A serine on one of the target's helices stands out at this site: the starting binder both rests against it and hydrogen-bonds to it. Around it lie nonpolar side chains mixed with arginines and acidic residues. The target is a BPL/LPL catalytic domain-containing protein from a Candidatus Poseidoniales archaeon, and the binder is a 63-residue minibinder that meets it with strands and loops. Nothing here has been made or measured; structures and outcomes alike are computed.

Target sequence: MMASWLVEDGHVWGHSTMDQLRVGEALVRLLKGWSLCDENDVCLKWPNDVYIRTGKGGMGKAGGVLFEAVSQGRKHRLVLGIGVNTKASYEGGFSGLAELGLNADAGALHSAVHAVVASLFESLIGVPSSRVDSVRIEAAVMHGFSTLGNPLYRGEELAVDGLDDGGALVLKGGEEAMDDPELLTWSIL

Starting binder: RIYFEIYKTKKKGVAFIVASYAPKDDVIRIYILYNNKLIKTSVSADYTEEEVEKYIEKIVDEL

This is the structural model for those sequences.
Amino acid sequence: MMASWLVEDGHVWGHSTMDQLRVGEALVRLLKGWSLCDENDVCLKWPNDVYIRTGKGGMGKAGGVLFEAVSQGRKHRLVLGIGVNTKASYEGGFSGLAELGLNADAGALHSAVHAVVASLFESLIGVPSSRVDSVRIEAAVMHGFSTLGNPLYRGEELAVDGLDDGGALVLKGGEEAMDDPELLTWSIL
Amino acid sequence: RIYFEIYKTKKKGVAFIVASYAPKDDVIRIYILYNNKLIKTSVSADYTEEEVEKYIEKIVDEL
């Protein structure tokens, strides 16, 4: 399943990593509630990927979330993209929801994801994210690191302590947050 | 594994709590949000759900 939503001007989407994480966390909650899997069989990989327990016992990428900015003259538009694999792709090395025993019809999956996105848009109109939402998102990210392992920066494991307000990684003893996933590597991948 | 959200305490009303198993560290990681105070803590993975609740109540009672 792949789908995109146009985000209208004036919505309170900070165009930040936190906004992607908010969508990703909601998506993980949807998948956990939809499948009869163990709590640790679905997790969020910072900043925008969904990982699942595979049939081989490891973790594999089954989905992702991406905000993209598109300029049309003087207008700036934001597009939210979500992909979720119903079946593993042997050519692409991707995992799929069927590995959790979820026999999702692609239309049913799209409808469920659309309902989550619609709910998020409705809850964010005119209201900033709550502290409850920020705590839930940080907890989901930290659970992801506990399941997948910490990322590596220049070959060294990062000791992640949490998130800042923008969704960047707060490091133990560090003064600067890490906000660029392209600087990181992942030993499980 | 153990997961709360809206948690009614015995003495001090409602808290928001997330608790989950952290496999890499072999602990239960706990976030407690109460009256705009956030506590990040952990307990041994050997804690039962009941023991986690007693620990949470102890922390909230001290806030």

Every substitution is in the binder, and each design is built on and compared with the baseline, the best design so far.

Ala22, on strand 2, only grazes the target's Ser146. What does Ala22→Met do?

Result: The modelled interface improves, and this design becomes the baseline. Met22 lies against the target's Met142, His143 and Ser146, probably filling space that a methyl group cannot reach. Nearby, binder Pro23 gains contact with target Asn40, while binder Arg29 loses its hydrogen bond to Ser146.

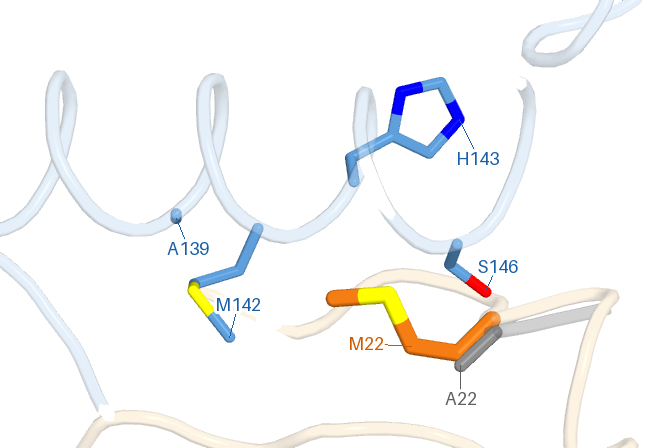
Ala22→Met, with the old side chain gray, the new one orange, and target residues including Met142, His143 and Ser146 blue. Only one of the repeated predictions is pictured each time, with dashes for its possible hydrogen bonds; the text goes by what most predictions agree on, which may be fewer bonds.

The binder's terminal Arg1 makes a backbone hydrogen bond to target Glu39, and its Tyr21, on strand 2, brushes target Glu39, Asn40 and His143. How do Arg1→Asp and Tyr21→Glu fare together?

Result: They are expected to hurt badly, and no reliable binding pose emerges. Two new carboxylates may be repelled by this acidic stretch of the target, though their effects cannot be separated.

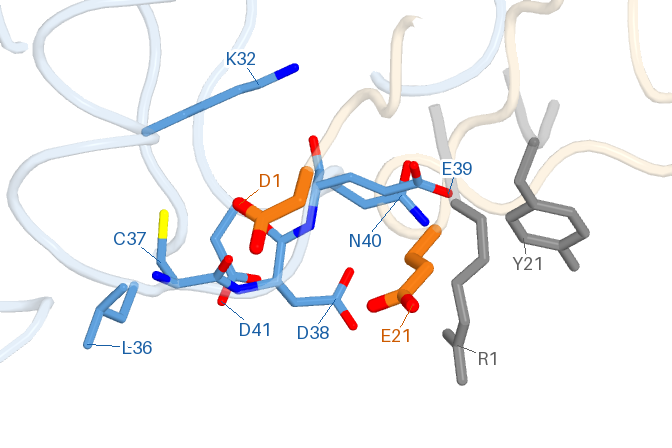
Arg1→Asp and Tyr21→Glu, laid onto the baseline pose near target Asp38, Glu39 and Asn40.

What if the only substitution is Arg1→Tyr, at the residue whose backbone bonds to target Glu39?

Result: The modelled interface deteriorates. The backbone bond survives, but binder Ile2 stops resting on Glu39. Losing a positive charge near acidic residues may contribute.

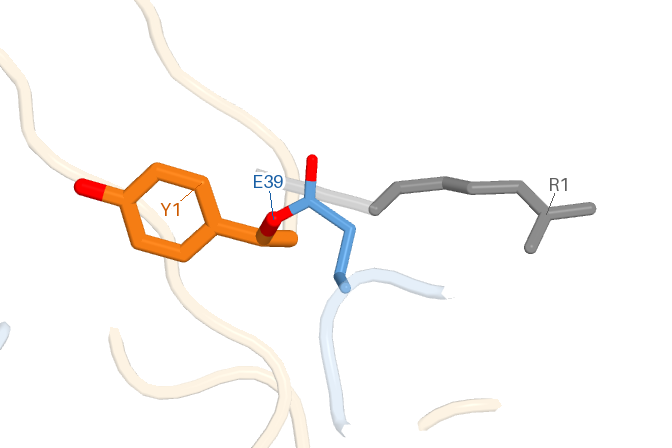
Arg1→Tyr beside target Glu39.

Binder Lys40, on strand 4, forms a salt bridge with target Glu138. What happens when Lys40→Arg accompanies Tyr21→Asn, which replaces the ring skimming target Glu39, Asn40 and His143?

Result: The modelled interface deteriorates sharply, leaving the binder's placement uncertain. Arginine keeps the charge, so its different shape or the missing ring could be responsible.

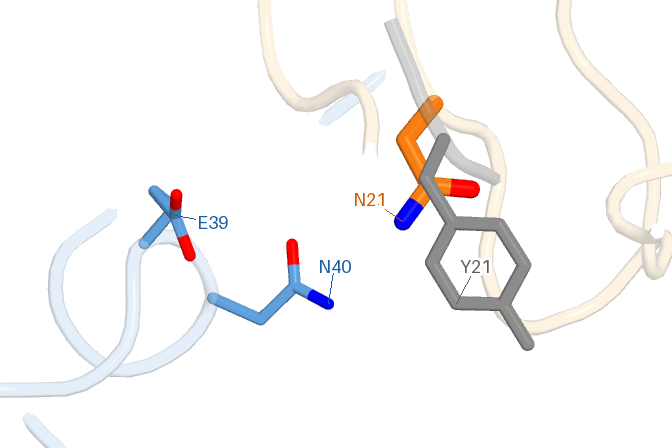
Tyr21→Asn near target Glu39 and Asn40.

Pro23 sits in a binder loop against the target's Asn40 and Ser146. What follows from Pro23→Met?

Result: This is expected to hurt greatly, with no dependable pose. Proline restricts the backbone and may hold this loop in shape against Ser146.

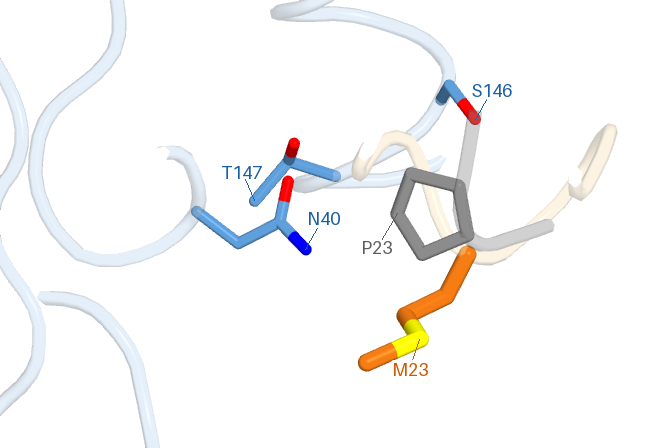
Pro23→Met, overlaid on the baseline pose by target Asn40, Ser146 and Thr147.

Binder Met22 contacts the target's Met142, His143 and Ser146. How does Met22→Glu compare?

Result: The modelled interface deteriorates severely, and the binder cannot be placed with confidence. Glutamate has similar reach, but burying its charge against Met142 is probably costly.

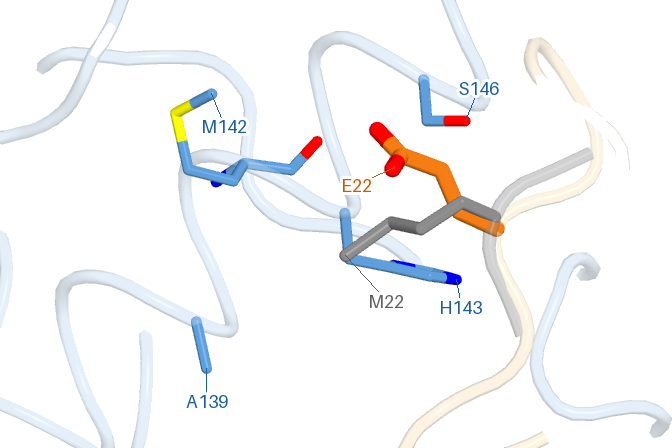
Met22→Glu, placed on the baseline pose by target Met142, His143 and Ser146.

Asn36, in a binder loop, lightly touches target Arg131, much as binder Tyr21 does target Glu39, Asn40 and His143. What do Tyr21→Gln and Asn36→Arg do?

Result: The pair is expected to hurt a great deal and yields no trustworthy pose. Arg36 may repel Arg131, or the tyrosine may matter more than its light contacts suggest.

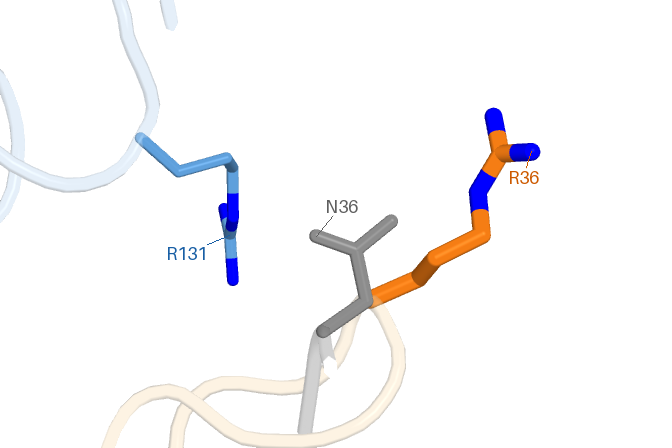
Asn36→Arg, laid onto the baseline pose beside target Arg131.

Phe16, on strand 2, covers the target's Val132 and Val135. What is the effect of Phe16→Met?

Result: It is expected to hurt. Met16 keeps Val132 but loses Val135, suggesting that a broad ring spans the valines better than a thin, flexible chain.

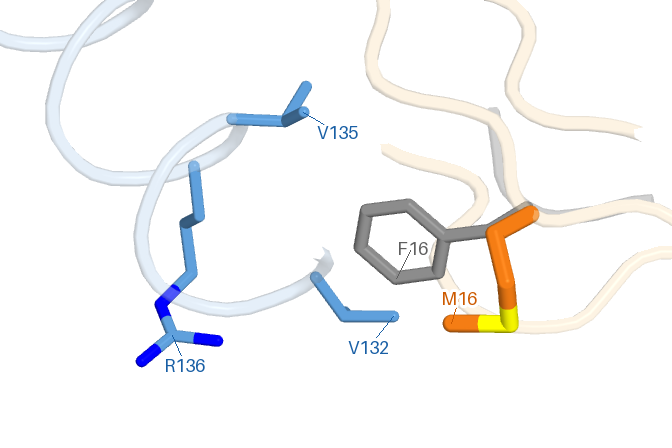
Phe16→Met with target Val132, Val135 and Arg136.

Leu33, on strand 3, leans on target Arg131 and Val132, while binder Lys40 pairs with target Glu138. How does a design with Leu33→Glu and Lys40→Asn fare?

Result: The modelled interface deteriorates greatly, and no clear pose remains. Although glutamate could pair with Arg131, losing both nonpolar contact and the lysine's salt bridge likely outweighs that.

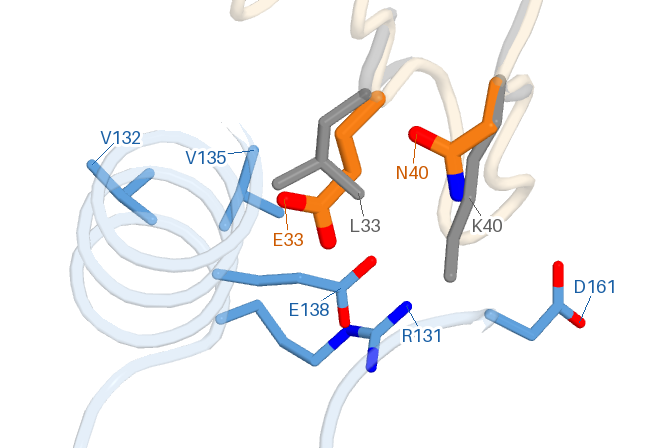
Leu33→Glu and Lys40→Asn, overlaid on the baseline pose near target Arg131, Val132 and Glu138.

Tyr31, on strand 3, lies across the target's Val135, Glu138 and Ala139. What comes of Tyr31→Asn?

Result: It is expected to hurt severely, leaving the binding mode unresolved. A short polar amide probably cannot cover the helix as the ring does.

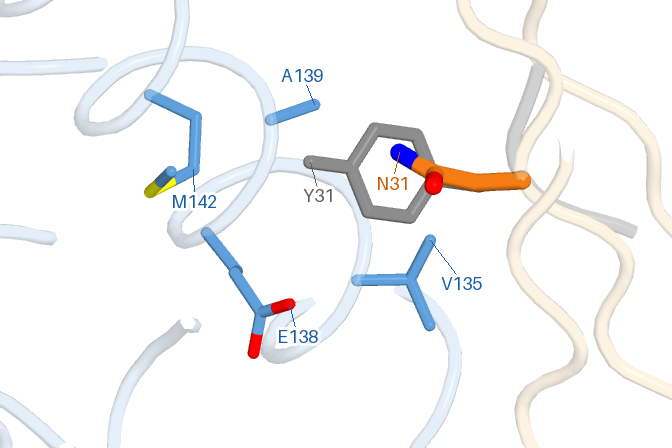
Tyr31→Asn, placed on the baseline pose by target Val135, Glu138 and Ala139.

What does Lys40→Glu do at the binder position that forms the salt bridge to target Glu138?

Result: The modelled interface deteriorates drastically, with no credible pose. The reversal presumably turns attraction into repulsion, and target Asp161 adds more negative charge nearby.

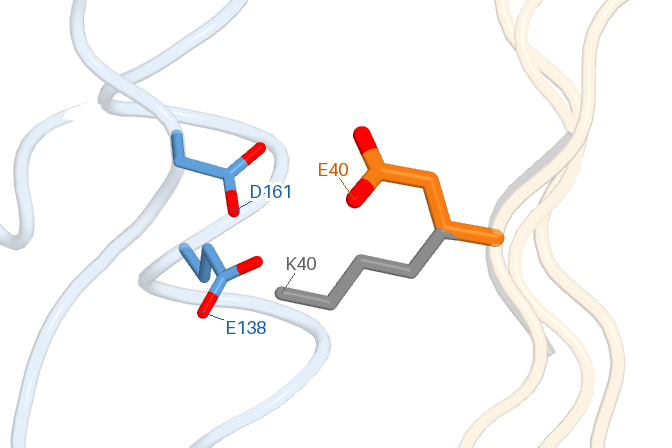
Lys40→Glu, laid onto the baseline pose near target Glu138 and Asp161.

Binder Met22 and Pro23 share target Ser146, the former also reaching target Met142 and His143, the latter target Asn40. What about Met22→Ala with Pro23→Lys?

Result: Together they are expected to hurt badly, and the pose becomes uncertain. The starting binder forms a modelled interface with Ala22, so replacing the proline probably adds to the cost of losing methionine.

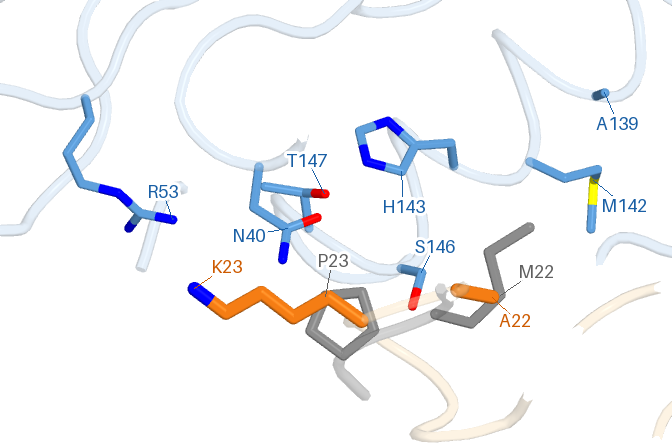
Met22→Ala and Pro23→Lys, overlaid on the baseline pose near target Asn40, Met142 and Ser146.

The binder's Phe16 touches target Val132 and Val135, and its Tyr31 touches target Val135, Glu138 and Ala139. How do Phe16→Val and Tyr31→Phe perform?

Result: The modelled interface deteriorates. Phe31 retains the tyrosine's contacts, whereas Val16 misses Val135. Shorter reach is a plausible cause, though neither substitution is isolated.

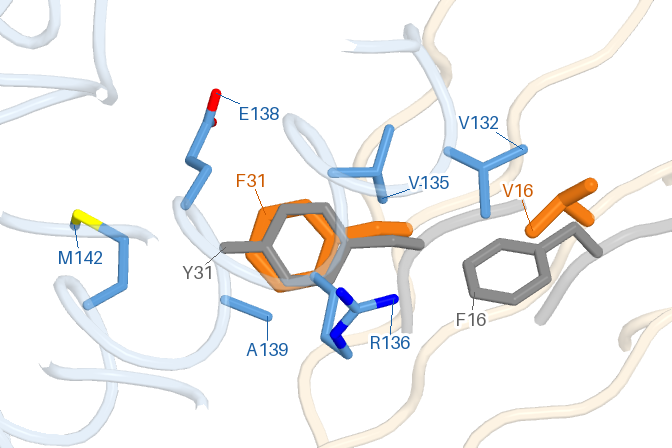
Phe16→Val and Tyr31→Phe with target Val132, Val135, Glu138 and Ala139.

Ile2, in the binder's opening loop, rests on target Glu39 and makes a backbone hydrogen bond to it. What if Ile2→Arg joins Tyr31→Phe, at the ring over target Val135, Glu138 and Ala139?

Result: This combination is expected to hurt. Phe31 again holds its contacts, but Arg2 hardly reaches Glu39 despite their opposite charges. Either that looser contact or the missing hydroxyl could be the cause.

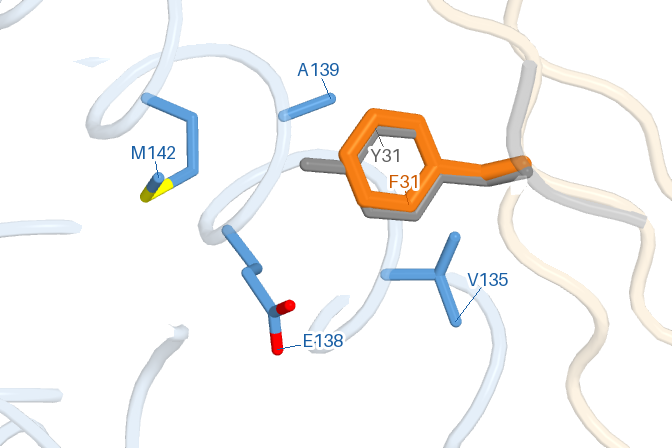
Tyr31→Phe against target Val135, Glu138 and Ala139.

The binder's rings at 16 and 31 both touch target Val135. What happens with Phe16→Thr and Tyr31→Phe?

Result: The modelled interface deteriorates. Phe31 keeps the same neighbours, while Thr16 touches only target Val132. Methionine, valine and threonine all lose Val135, which suggests that position 16 needs the ring's breadth.

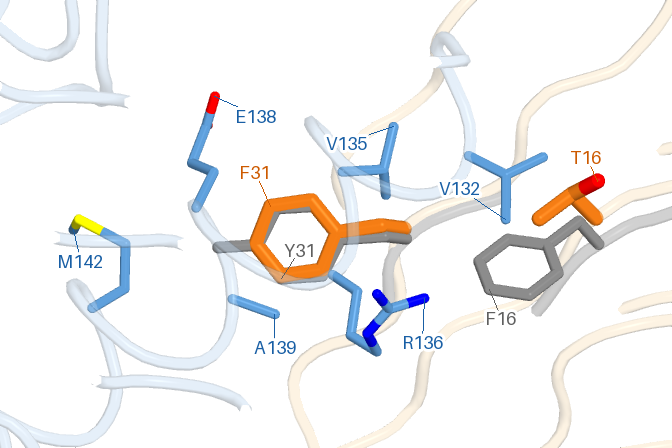
Phe16→Thr and Tyr31→Phe with target Val132, Val135, Glu138 and Ala139.

How does Pro23→Ser affect the binder loop where it meets target Asn40 and Ser146?

Result: It is expected to hurt greatly, and no convincing pose is found. Small serine fares like the longer methionine and lysine, pointing to proline's rigidity more than its size.

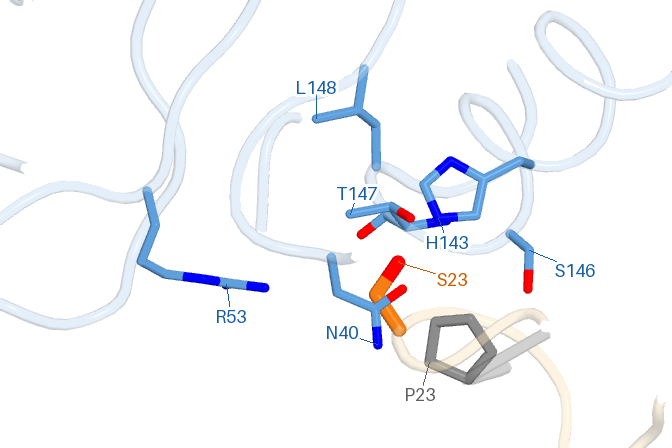
Pro23→Ser, placed on the baseline pose by target Asn40, Ser146 and Thr147.

What does Tyr31→Val do where the binder's ring spans target Val135, Glu138 and Ala139?

Result: The modelled interface deteriorates sharply, without a reliable pose. Nonpolar character alone seems insufficient: designs with phenylalanine here keep a pose, while those with valine or asparagine do not.

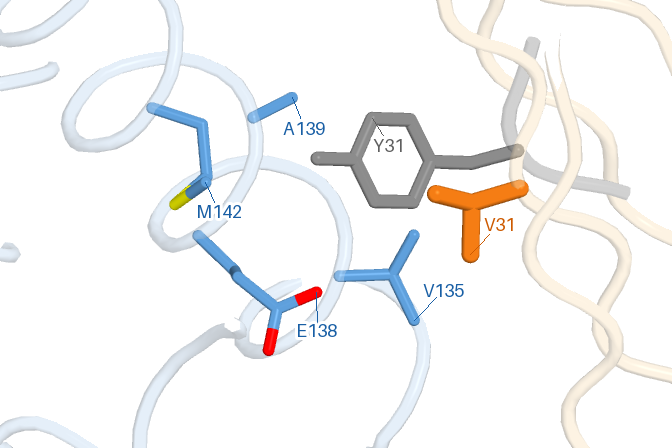
Tyr31→Val near target Val135, Glu138 and Ala139.

Ala15, in a binder loop, has no lasting contact with the target, and Val18, on strand 2, sits on target Ala139. What follows from Ala15→Pro and Val18→Leu?

Result: The modelled interface improves greatly, and both substitutions enter the baseline. Leu18 keeps Ala139 and also reaches target Arg136, which gains a salt bridge from binder Glu5 and a hydrogen bond from binder Tyr7 but loses contact with binder Phe4. Binder Ile2 also lets go of target Glu39. The longer leucine may help position Arg136, while Pro15, still without steady target contact, may stiffen its loop. The credit cannot be divided between them.

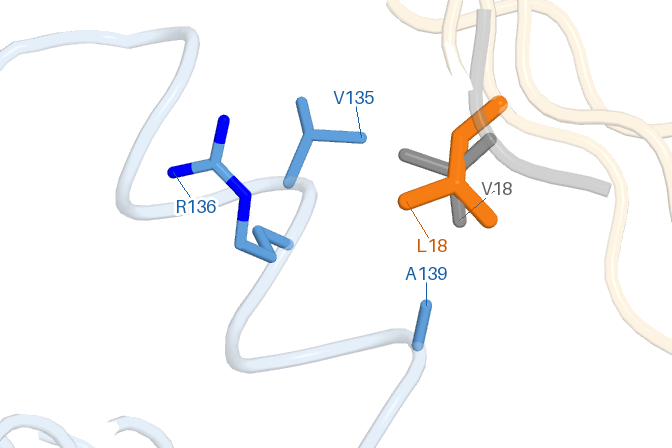
Val18→Leu with target Val135, Arg136 and Ala139.

This last design is the best overall, carrying Ala15→Pro, Val18→Leu and Ala22→Met. Its interface is predicted with confidence and improves greatly on the start.

Final binder: RIYFEIYKTKKKGVPFILASYMPKDDVIRIYILYNNKLIKTSVSADYTEEEVEKYIEKIVDEL

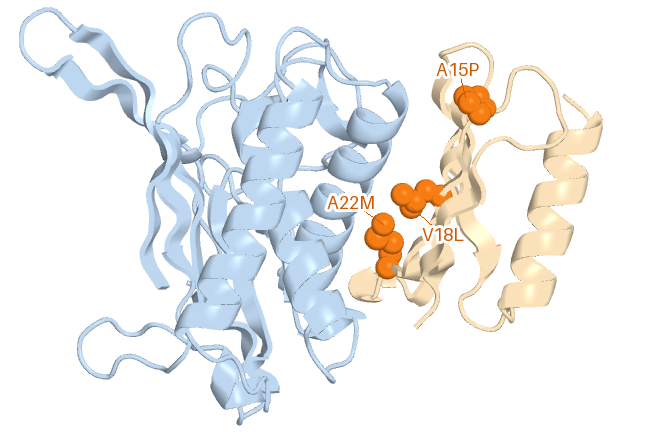
The final complex, with the target pale blue, the binder pale orange and the side chains that differ from the start as orange spheres.

What does this target want from a binder? The predictions favor broad nonpolar cover for its helical surface: Phe16 over target Val132 and Val135, an aromatic ring at 31 (tyrosine in the best design) over target Val135 and Ala139, and Met22 against target Met142, His143 and Ser146. They also favor Leu18 together with Pro15, with binder Glu5 and Tyr7 engaging target Arg136.

At the edges, they favor Pro23 beside target Ser146 and the positive Lys40 facing target Glu138. Binder Lys24, never varied, hydrogen-bonds to Ser146 and pairs with target Glu157. The binder's Tyr21 and Leu33 seem worth keeping, though neither is changed alone. The predictions argue against acids at binder positions 22 and 40, against removing the rings at 16 and 31, and against replacing the proline at 23.